# Nanobody design against a Sphaerotilus N-acetyltransferase

A phenylalanine on a helix, flanked by charged side chains, marks this site on the RimJ/RimL family protein N-acetyltransferase from Sphaerotilus. Strands and loops supply the rest of the surface. The binder is a 117-residue nanobody (VHH). All structures and binding outcomes here are computed, not measured.

Target sequence: MTLALPSVRIESERVQLVPIHAGFTAAMFETFNARVTRYMHPKPSDTVEEMGRFVRDSVAELAAGTNLQMVILSRPDEQFLGCIGLHELDRPDPEMGLWLKEAAQGHGLGREAASALITWARAQNRFTCIRYPVHRRNLASRKIPACHGGVIVKEFRAISGSGVELDLVEYRIPLPPNASDEAARRLPA

Starting nanobody: EVQLVESGGGLVQPGGSLRLSCVGSGRSFRYLDIGWYRQAPGQEPEFLARIEEYGAINYADSVKGRFTISRDLAKSTVYLQMDYLKPEDTAVYYCNAERITRGINAWGQGTQVTVSS

This is the structural model for those sequences.
Amino acid sequence: MTLALPSVRIESERVQLVPIHAGFTAAMFETFNARVTRYMHPKPSDTVEEMGRFVRDSVAELAAGTNLQMVILSRPDEQFLGCIGLHELDRPDPEMGLWLKEAAQGHGLGREAASALITWARAQNRFTCIRYPVHRRNLASRKIPACHGGVIVKEFRAISGSGVELDLVEYRIPLPPNASDEAARRLPA
Amino acid sequence: EVQLVESGGGLVQPGGSLRLSCVGSGRSFRYLDIGWYRQAPGQEPEFLARIEEYGAINYADSVKGRFTISRDLAKSTVYLQMDYLKPEDTAVYYCNAERITRGINAWGQGTQVTVSS
Repeated sequence: MTLALPSVRIESERVQLVPIHAGFTAAMFETFNARVTRYMHPKPSDTVEEMGRFVRDSVAELAAGTNLQMVILSRPDEQFLGCIGLHELDRPDPEMGLWLKEAAQGHGLGREAASALITWARAQNRFTCIRYPVHRRNLASRKIPACHGGVIVKEFRAISGSGVELDLVEYRIPLPPNASDEAARRLPA
Repeated sequence: EVQLVESGGGLVQPGGSLRLSCVGSGRSFRYLDIGWYRQAPGQEPEFLARIEEYGAINYADSVKGRFTISRDLAKSTVYLQMDYLKPEDTAVYYCNAERITRGINAWGQGTQVTVSS
């Protein structure tokens, strides 16, 4: 069963998640900066063309069904807030990552977006868990797996793209089968 | 598991150009930082260029302006275009793929580049 990722639309109270496309390149380039990336591996893009390549690659992977790269928009006015993605969807344990532009941080919008994406992933009934690596000191981001039964399965250090040492923990967020879906599968046709 | 195979090395005259390829298998390059390093005999490995998952590119000062990294995710390939080659660019060139958050660090076996008149 191939996921129809380009058609995925996810809504919550204050945000909507839509698949990435070229129209978001400028907003992403302008807001993906050193302060946003301080706890993250990637460094900011040096040029809009570098960000454009990331966007084009992400669009191709949406079409291929392997990488769900989405943009987080505010619901009332569709303002760009950041990005969220679920990566390696051809595996049972995809990885989730997200970032918010500075102005959008501190209002619970990241958790809301993540919860909506986790709910979508569970509904697909094809993943066993979501991997969520996060900096130990990023307390706000660590609340996301904590709210969804996540447990730390790995701790390690790494050097970021900006040359900074990162102290990382990886959570495994369980996605158990829905009880009604499991019951339906056991019933005779 | 990621496996990498470099190609495109060879003998070239000073001032010439070569394009190296790094072909991967086992995992998508999309989630990996892919870089090029080189090592001349009796020297420590030298970082040259890296392209990250969000498209950010870093170059070592020694090659900036002469070397260009690029990628084609559909072909699982990363390229290093090397222009204005000098005898001091003679080395074995290695491709590296890294996903720090999943503990991936893979190296190819290398391709020889020789720049001499």

Numbering is sequential along each chain and follows no antibody scheme. Each round applies its swaps to the parent, the best design so far.

## Round 1: p.Ala56Asp + p.Asn58Glu

Binder Ala56 and Asn58, in CDR2, both rest against target Lys43. Our model suggests that making them acidic hinders recognition of the target, so the parent stays. No reliable pose emerges. Carboxylates might suit the lysine, but nearby target Asp46 and Glu50 could repel them.

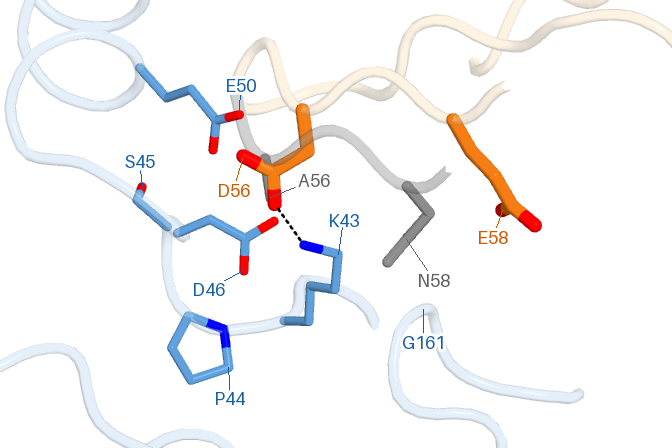
The p.Ala56Asp + p.Asn58Glu swaps, old side chains gray and new ones orange, with target Lys43, Asp46 and Glu50 in blue. Dashes in these pictures mark polar contacts in a single prediction; the text follows the consensus of the predictions, so the two can differ.

## Round 2: p.Glu53Trp + p.Ile100Tyr

Binder Glu53 in CDR2 grazes target Phe54, while Ile100 in CDR3 lies against target His41 and Ala158. Basically, the pair pushes predicted binding upward, and both swaps carry forward.

Tyr100 keeps those partners and adds target Phe156 and Leu168, whereas Trp53 finds no stable contact. Binder Thr101 gains backbone hydrogen bonds to target Arg131 and Lys154, though binder Asp33 loses its bond to His41. The tyrosine ring probably covers this largely hydrophobic patch better, but the round does not separate the swaps.

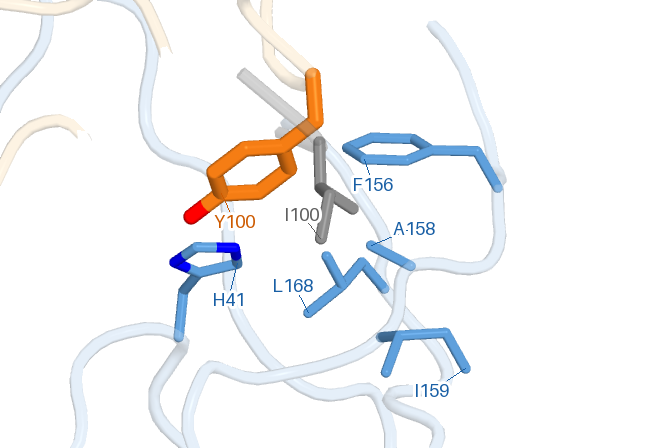
The p.Ile100Tyr swap with target His41, Phe156, Ala158 and Leu168.

## Round 3: p.Tyr100Ile + p.Asn105Asp

Binder Tyr100 covers target His41, Phe156, Ala158 and Leu168; Asn105, also in CDR3, has no regular partner. The predicted outcome against the parent is a large loss, and neither swap is kept. The complex is too uncertain to read, but a smaller side chain at 100 plausibly gives up packing, and the added charge may also matter.

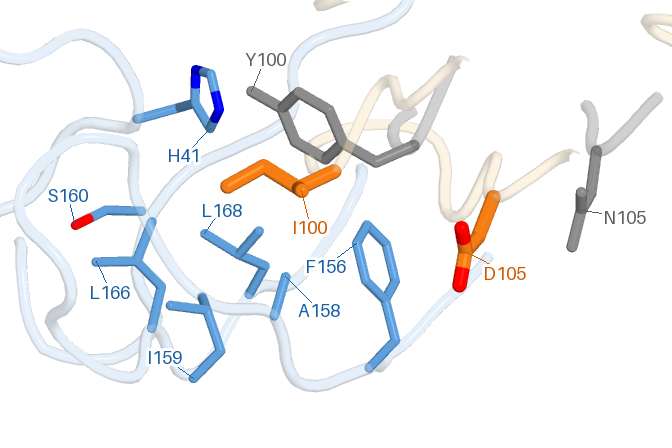
The p.Tyr100Ile + p.Asn105Asp swaps with target His41, Phe156, Ala158 and Leu168.

## Round 4: p.Tyr54Phe + p.Tyr100Ile

Binder Tyr54 in CDR2 leans on target Pro42, and Tyr100 occupies the target's Phe156 patch. Predicted affinity declines from the parent, which stays. There is no dependable pose, although another setback involving Ile100 is consistent with a preference for a ring there.

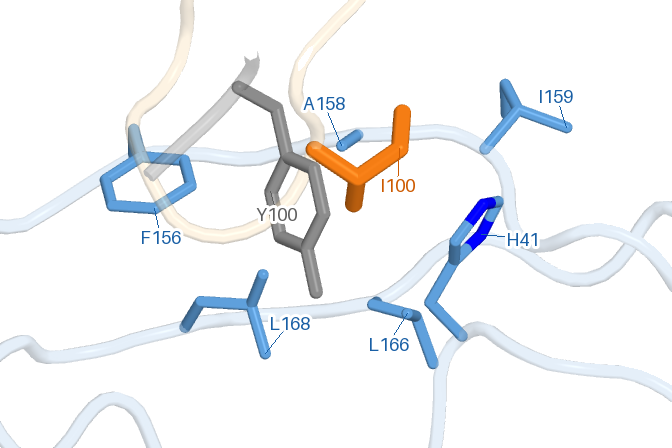
The p.Tyr100Ile swap with target His41, Phe156 and Leu168.

## Round 5: p.Tyr31Glu + p.Tyr54Trp

Binder Tyr31 in CDR1 hydrogen-bonds to target Asn67 and touches His87 and Glu88; binder Tyr54 meets target Pro42. With these swaps, modelled binding is sharply down versus the parent, and both are dropped. The binder cannot be placed reliably. Glu31 might be repelled by target Glu88, and tryptophan might be too bulky at 54.

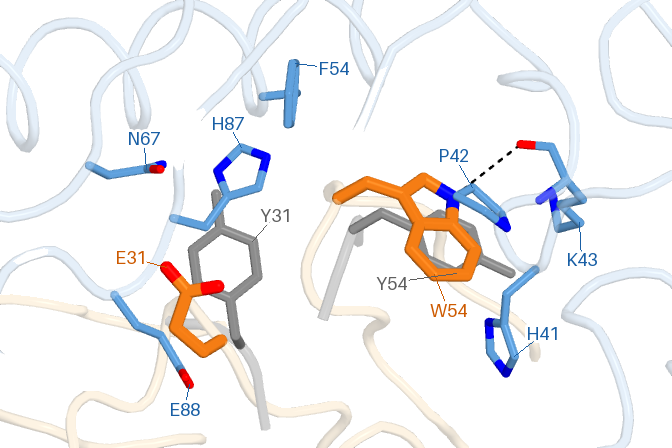
The p.Tyr31Glu + p.Tyr54Trp swaps with target Pro42, Asn67, His87 and Glu88.

## Round 6: p.Arg30Tyr + p.Arg102Pro

Binder Arg30 in CDR1 contacts target Phe54 and pairs with Glu61. Arg102 in CDR3 forms salt bridges with target Glu88 and Asp93. Our model suggests that replacing both hinders recognition, so the parent stands. With no trustworthy pose, lost charge pairing and proline's constraint on the loop are only possible explanations.

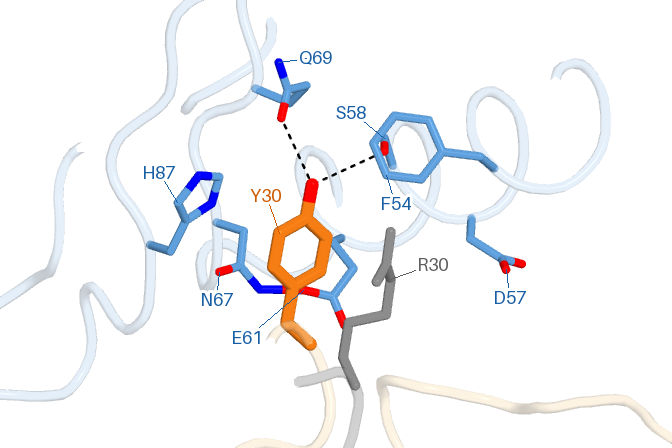
The p.Arg30Tyr swap with target Phe54, Asp57 and Glu61.

## Round 7: p.Arg30Asn + p.Gly55Ser

Binder Arg30 bridges to target Glu61, while Gly55 in CDR2 just brushes target Glu50. Basically, these swaps push predicted binding strongly upward, and both join the parent.

Asn30 hydrogen-bonds to target Glu61 and Thr66. Ser55 bonds to target Ser45 and nestles against Met51 and Phe54. Binder Trp53 now reaches target Phe54, and binder Tyr31 gains a hydrogen bond to target Glu95 while losing its packing with Asn67. Small polar side chains may seat the loops better against the helix, though neither swap can be credited alone.

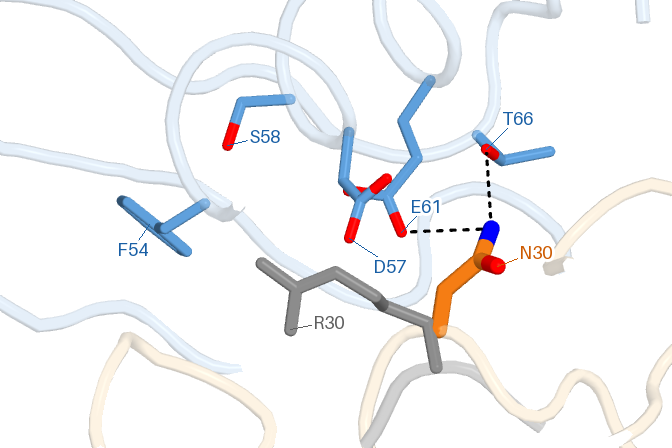
The p.Arg30Asn swap with target Phe54, Glu61 and Thr66.

## Round 8: p.Asp33Glu + p.Arg102Asn

Binder Asp33 in CDR1 hardly reaches target His41. Binder Arg102 pairs with target Glu88 and Asp93, despite lying close to target Arg91 and Arg131. The predicted outcome relative to the parent is a loss, and the pair is discarded.

Glu33 does settle against His41, but Asn102 makes only glancing contacts, and binder Tyr100 leaves target Phe156. Losing the salt bridges probably outweighs any relief from like-charge repulsion.

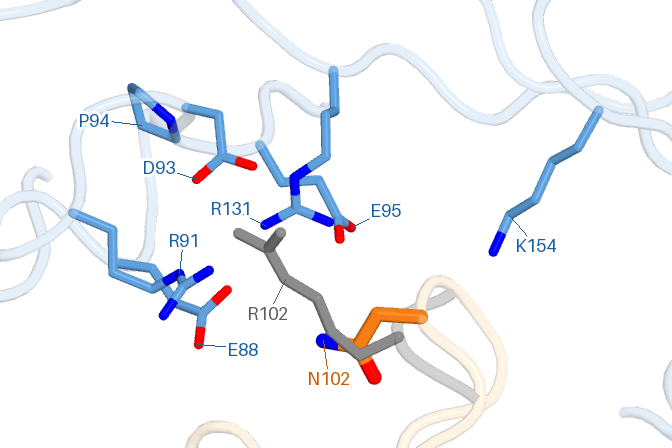
The p.Arg102Asn swap with target Glu88, Arg91, Asp93 and Arg131.

## Round 9: p.Tyr54Arg + p.Arg102His

In this parent, binder Tyr54 sits among target Phe32, Pro42 and Phe54 and hydrogen-bonds to Trp99. Binder Arg102 holds target Glu88 and Asp93. Predicted affinity declines steeply, so the parent remains.

Arg54 keeps only Phe54 of those partners and bonds to target Gln69. His102 bonds to target Arg131 but forms no salt bridge. The design likely suffers from both a charge in a hydrophobic pocket and the lost ion pairs.

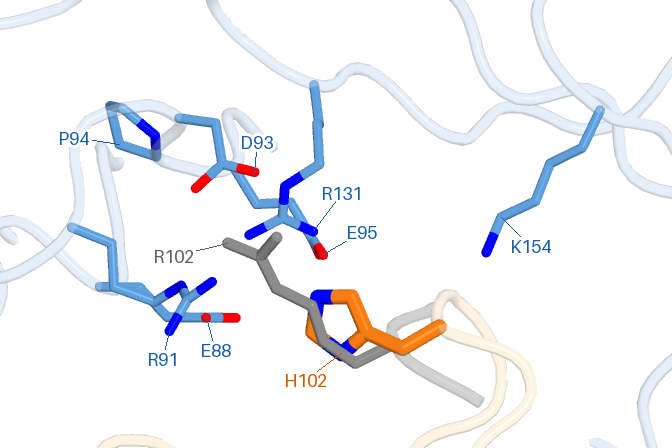
The p.Arg102His swap with target Glu88, Asp93 and Arg131.

## Round 10: p.Tyr31Lys + p.Arg102His

Binder Tyr31 touches target His87, Glu88 and Glu95, and binder Arg102 bridges target Glu88 and Asp93. With these swaps, expected binding is down versus the parent, and neither is retained.

Lys31 forms a salt bridge with Glu95, and His102 hydrogen-bonds to target Arg131 and Lys154. These apparently fail to offset the missing arginine and reduced packing by binder Trp53 and Tyr100.

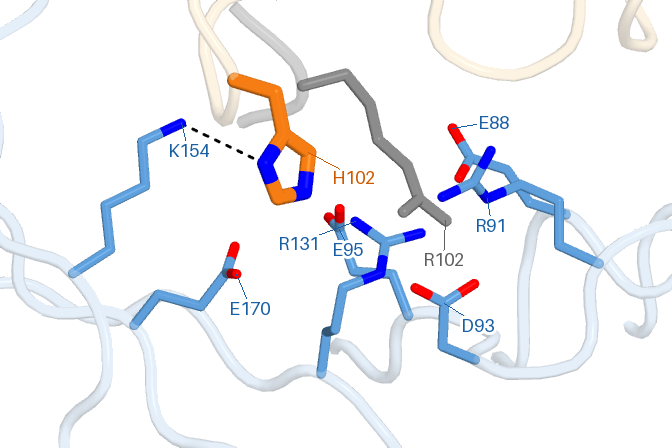
The p.Arg102His swap with target Glu88, Asp93, Arg131 and Lys154.

## Round 11: p.Tyr54Phe + p.Tyr100Ile

The round 4 pair recurs on the newer parent, where binder Tyr54 bonds to target Trp99 and Tyr100 covers the target's Phe156 patch. The computed outcome is a large loss, leaving the parent in place.

Binder Phe54 stays in its pocket but lacks the hydroxyl for the Trp99 bond, and Ile100 falls short of target Leu168. Both changes may contribute.

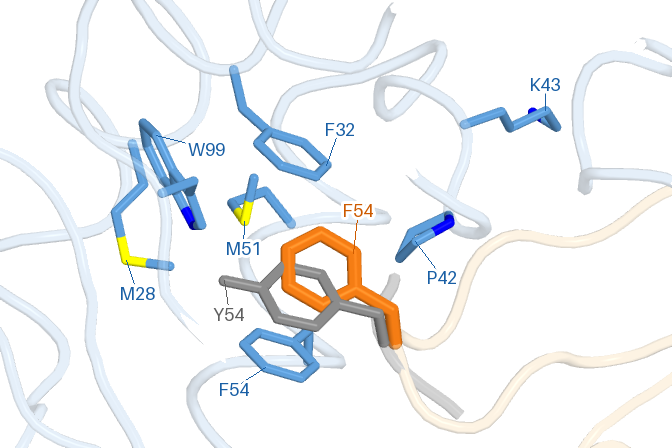
The p.Tyr54Phe swap with target Phe32, Pro42, Met51, Phe54 and Trp99.

## Round 12: p.Tyr54Thr + p.Tyr100His

Binder Tyr54 fills the pocket by target Pro42, while binder Tyr100 spans target His41, Phe156, Ala158 and Leu168. Our model suggests that these swaps severely hinder recognition, and they are set aside. No credible pose is available, but smaller polar side chains would presumably cover both hydrophobic surfaces poorly.

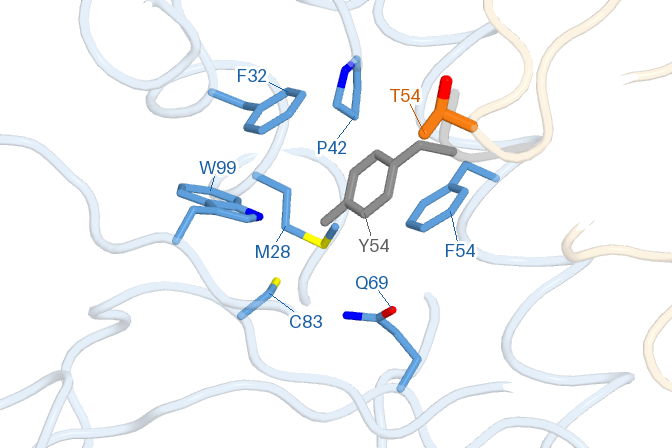
The p.Tyr54Thr swap with target Phe32, Pro42, Phe54 and Trp99.

## Round 13: p.Tyr54Gln + p.Ser55Asn

Binder Tyr54 and Ser55 both touch target Phe54 and hydrogen-bond to target Trp99 and Ser45, respectively. Basically, the amides push predicted binding far downward, and the parent holds.

Gln54 retains only target Phe54. Asn55 bonds to target Asp57, but binder Asn30, Tyr31 and Trp53 each lose packing. Removing the ring may unsettle both CDR1 and CDR2.

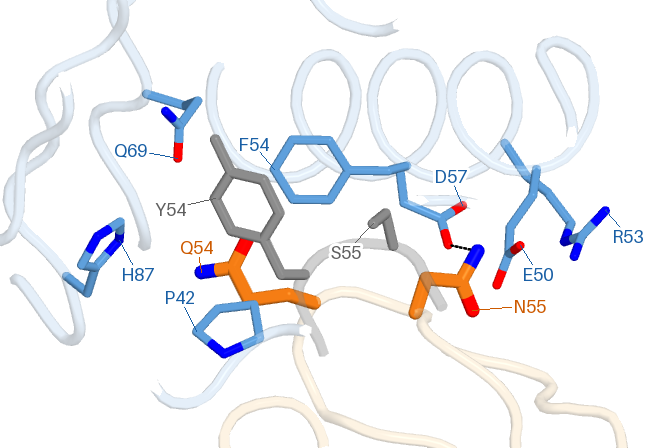
The p.Tyr54Gln + p.Ser55Asn swaps with target Pro42, Phe54 and Asp57.

## Round 14: p.Tyr54Phe + p.Tyr100Phe

These swaps remove the hydroxyls from binder Tyr54, bonded to target Trp99, and Tyr100, on the target's Phe156 patch. Predicted affinity declines from the parent, which is kept.

Phe100 preserves all the tyrosine's packing partners, whereas binder Phe54 loses target Phe32 and Trp99, making position 54 the likelier cause. The drop is milder than in round 11, which differs only by having Ile100, supporting an aromatic ring at 100.

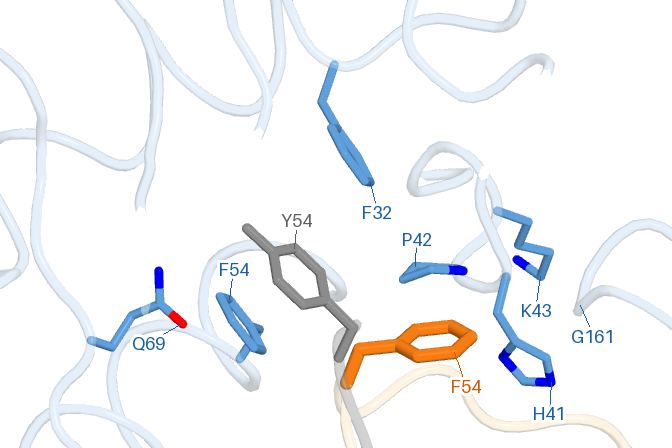
The p.Tyr54Phe swap with target Phe32, Pro42 and Phe54.

## Round 15: p.Glu52Phe

Binder Glu52 in CDR2 hydrogen-bonds to the backbone of target Lys43. With this swap, predicted binding is up versus the parent, and Phe52 is adopted.

The ring lies against target His41 and Gly161. Binder Ile57 and Asn58 gain hydrogen bonds to target Glu50 and Gly161, respectively, while binder Arg27 loses its salt bridge to target Glu88. The gain belongs to this swap, probably because a ring is easier to bury between these loops than a carboxylate.

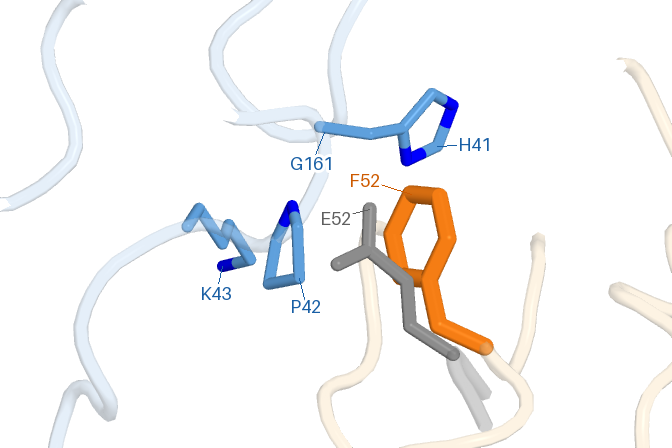
The p.Glu52Phe swap with target His41, Pro42, Lys43 and Gly161.

## What the target wants

The best design is that of round 15, carrying p.Arg30Asn + p.Glu52Phe + p.Glu53Trp + p.Gly55Ser + p.Ile100Tyr. It is predicted to bind far better than the start, with a confidently modelled interface.

Final nanobody: EVQLVESGGGLVQPGGSLRLSCVGSGRSFNYLDIGWYRQAPGQEPEFLARIFWYSAINYADSVKGRFTISRDLAKSTVYLQMDYLKPEDTAVYYCNAERYTRGINAWGQGTQVTVSS

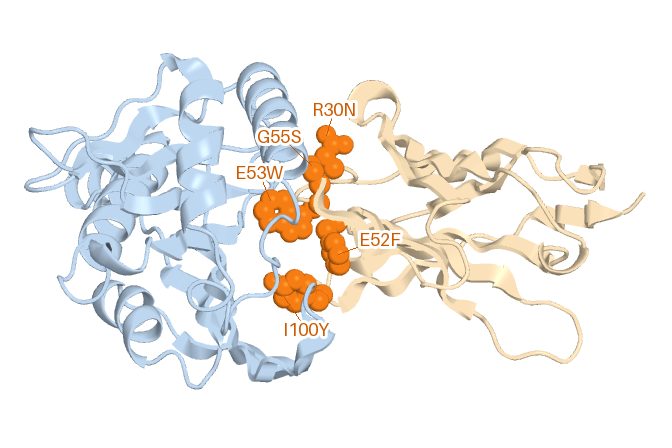
The final complex, target pale blue and binder pale orange, with side chains that differ from the start as orange spheres.

The predictions favor an aromatic core on the binder: Phe52 against target His41 and Gly161, Trp53 against target Phe54 and His87, Tyr54 beside target Pro42, and a ring at 100 reaching target Phe156 and Leu168. Tyr54 also offers a hydrogen bond, which in the final model goes to the target Lys43 backbone.

Around that core, they favor binder Arg102 for target Glu88 and Asp93, and binder Tyr31 for target His87 and Glu95. Binder Arg71 and Arg99, never varied, pair with target Asp57 and Glu95. Small polar residues at binder positions 30 and 55 are favored together, although only Ser55 remains in steady contact.

The predictions discourage acids at binder positions 56 and 58 together, loss of the ring at 100, and replacement of Tyr31, Tyr54 or Arg102. Those warnings all come from paired swaps, so each position's share remains an inference.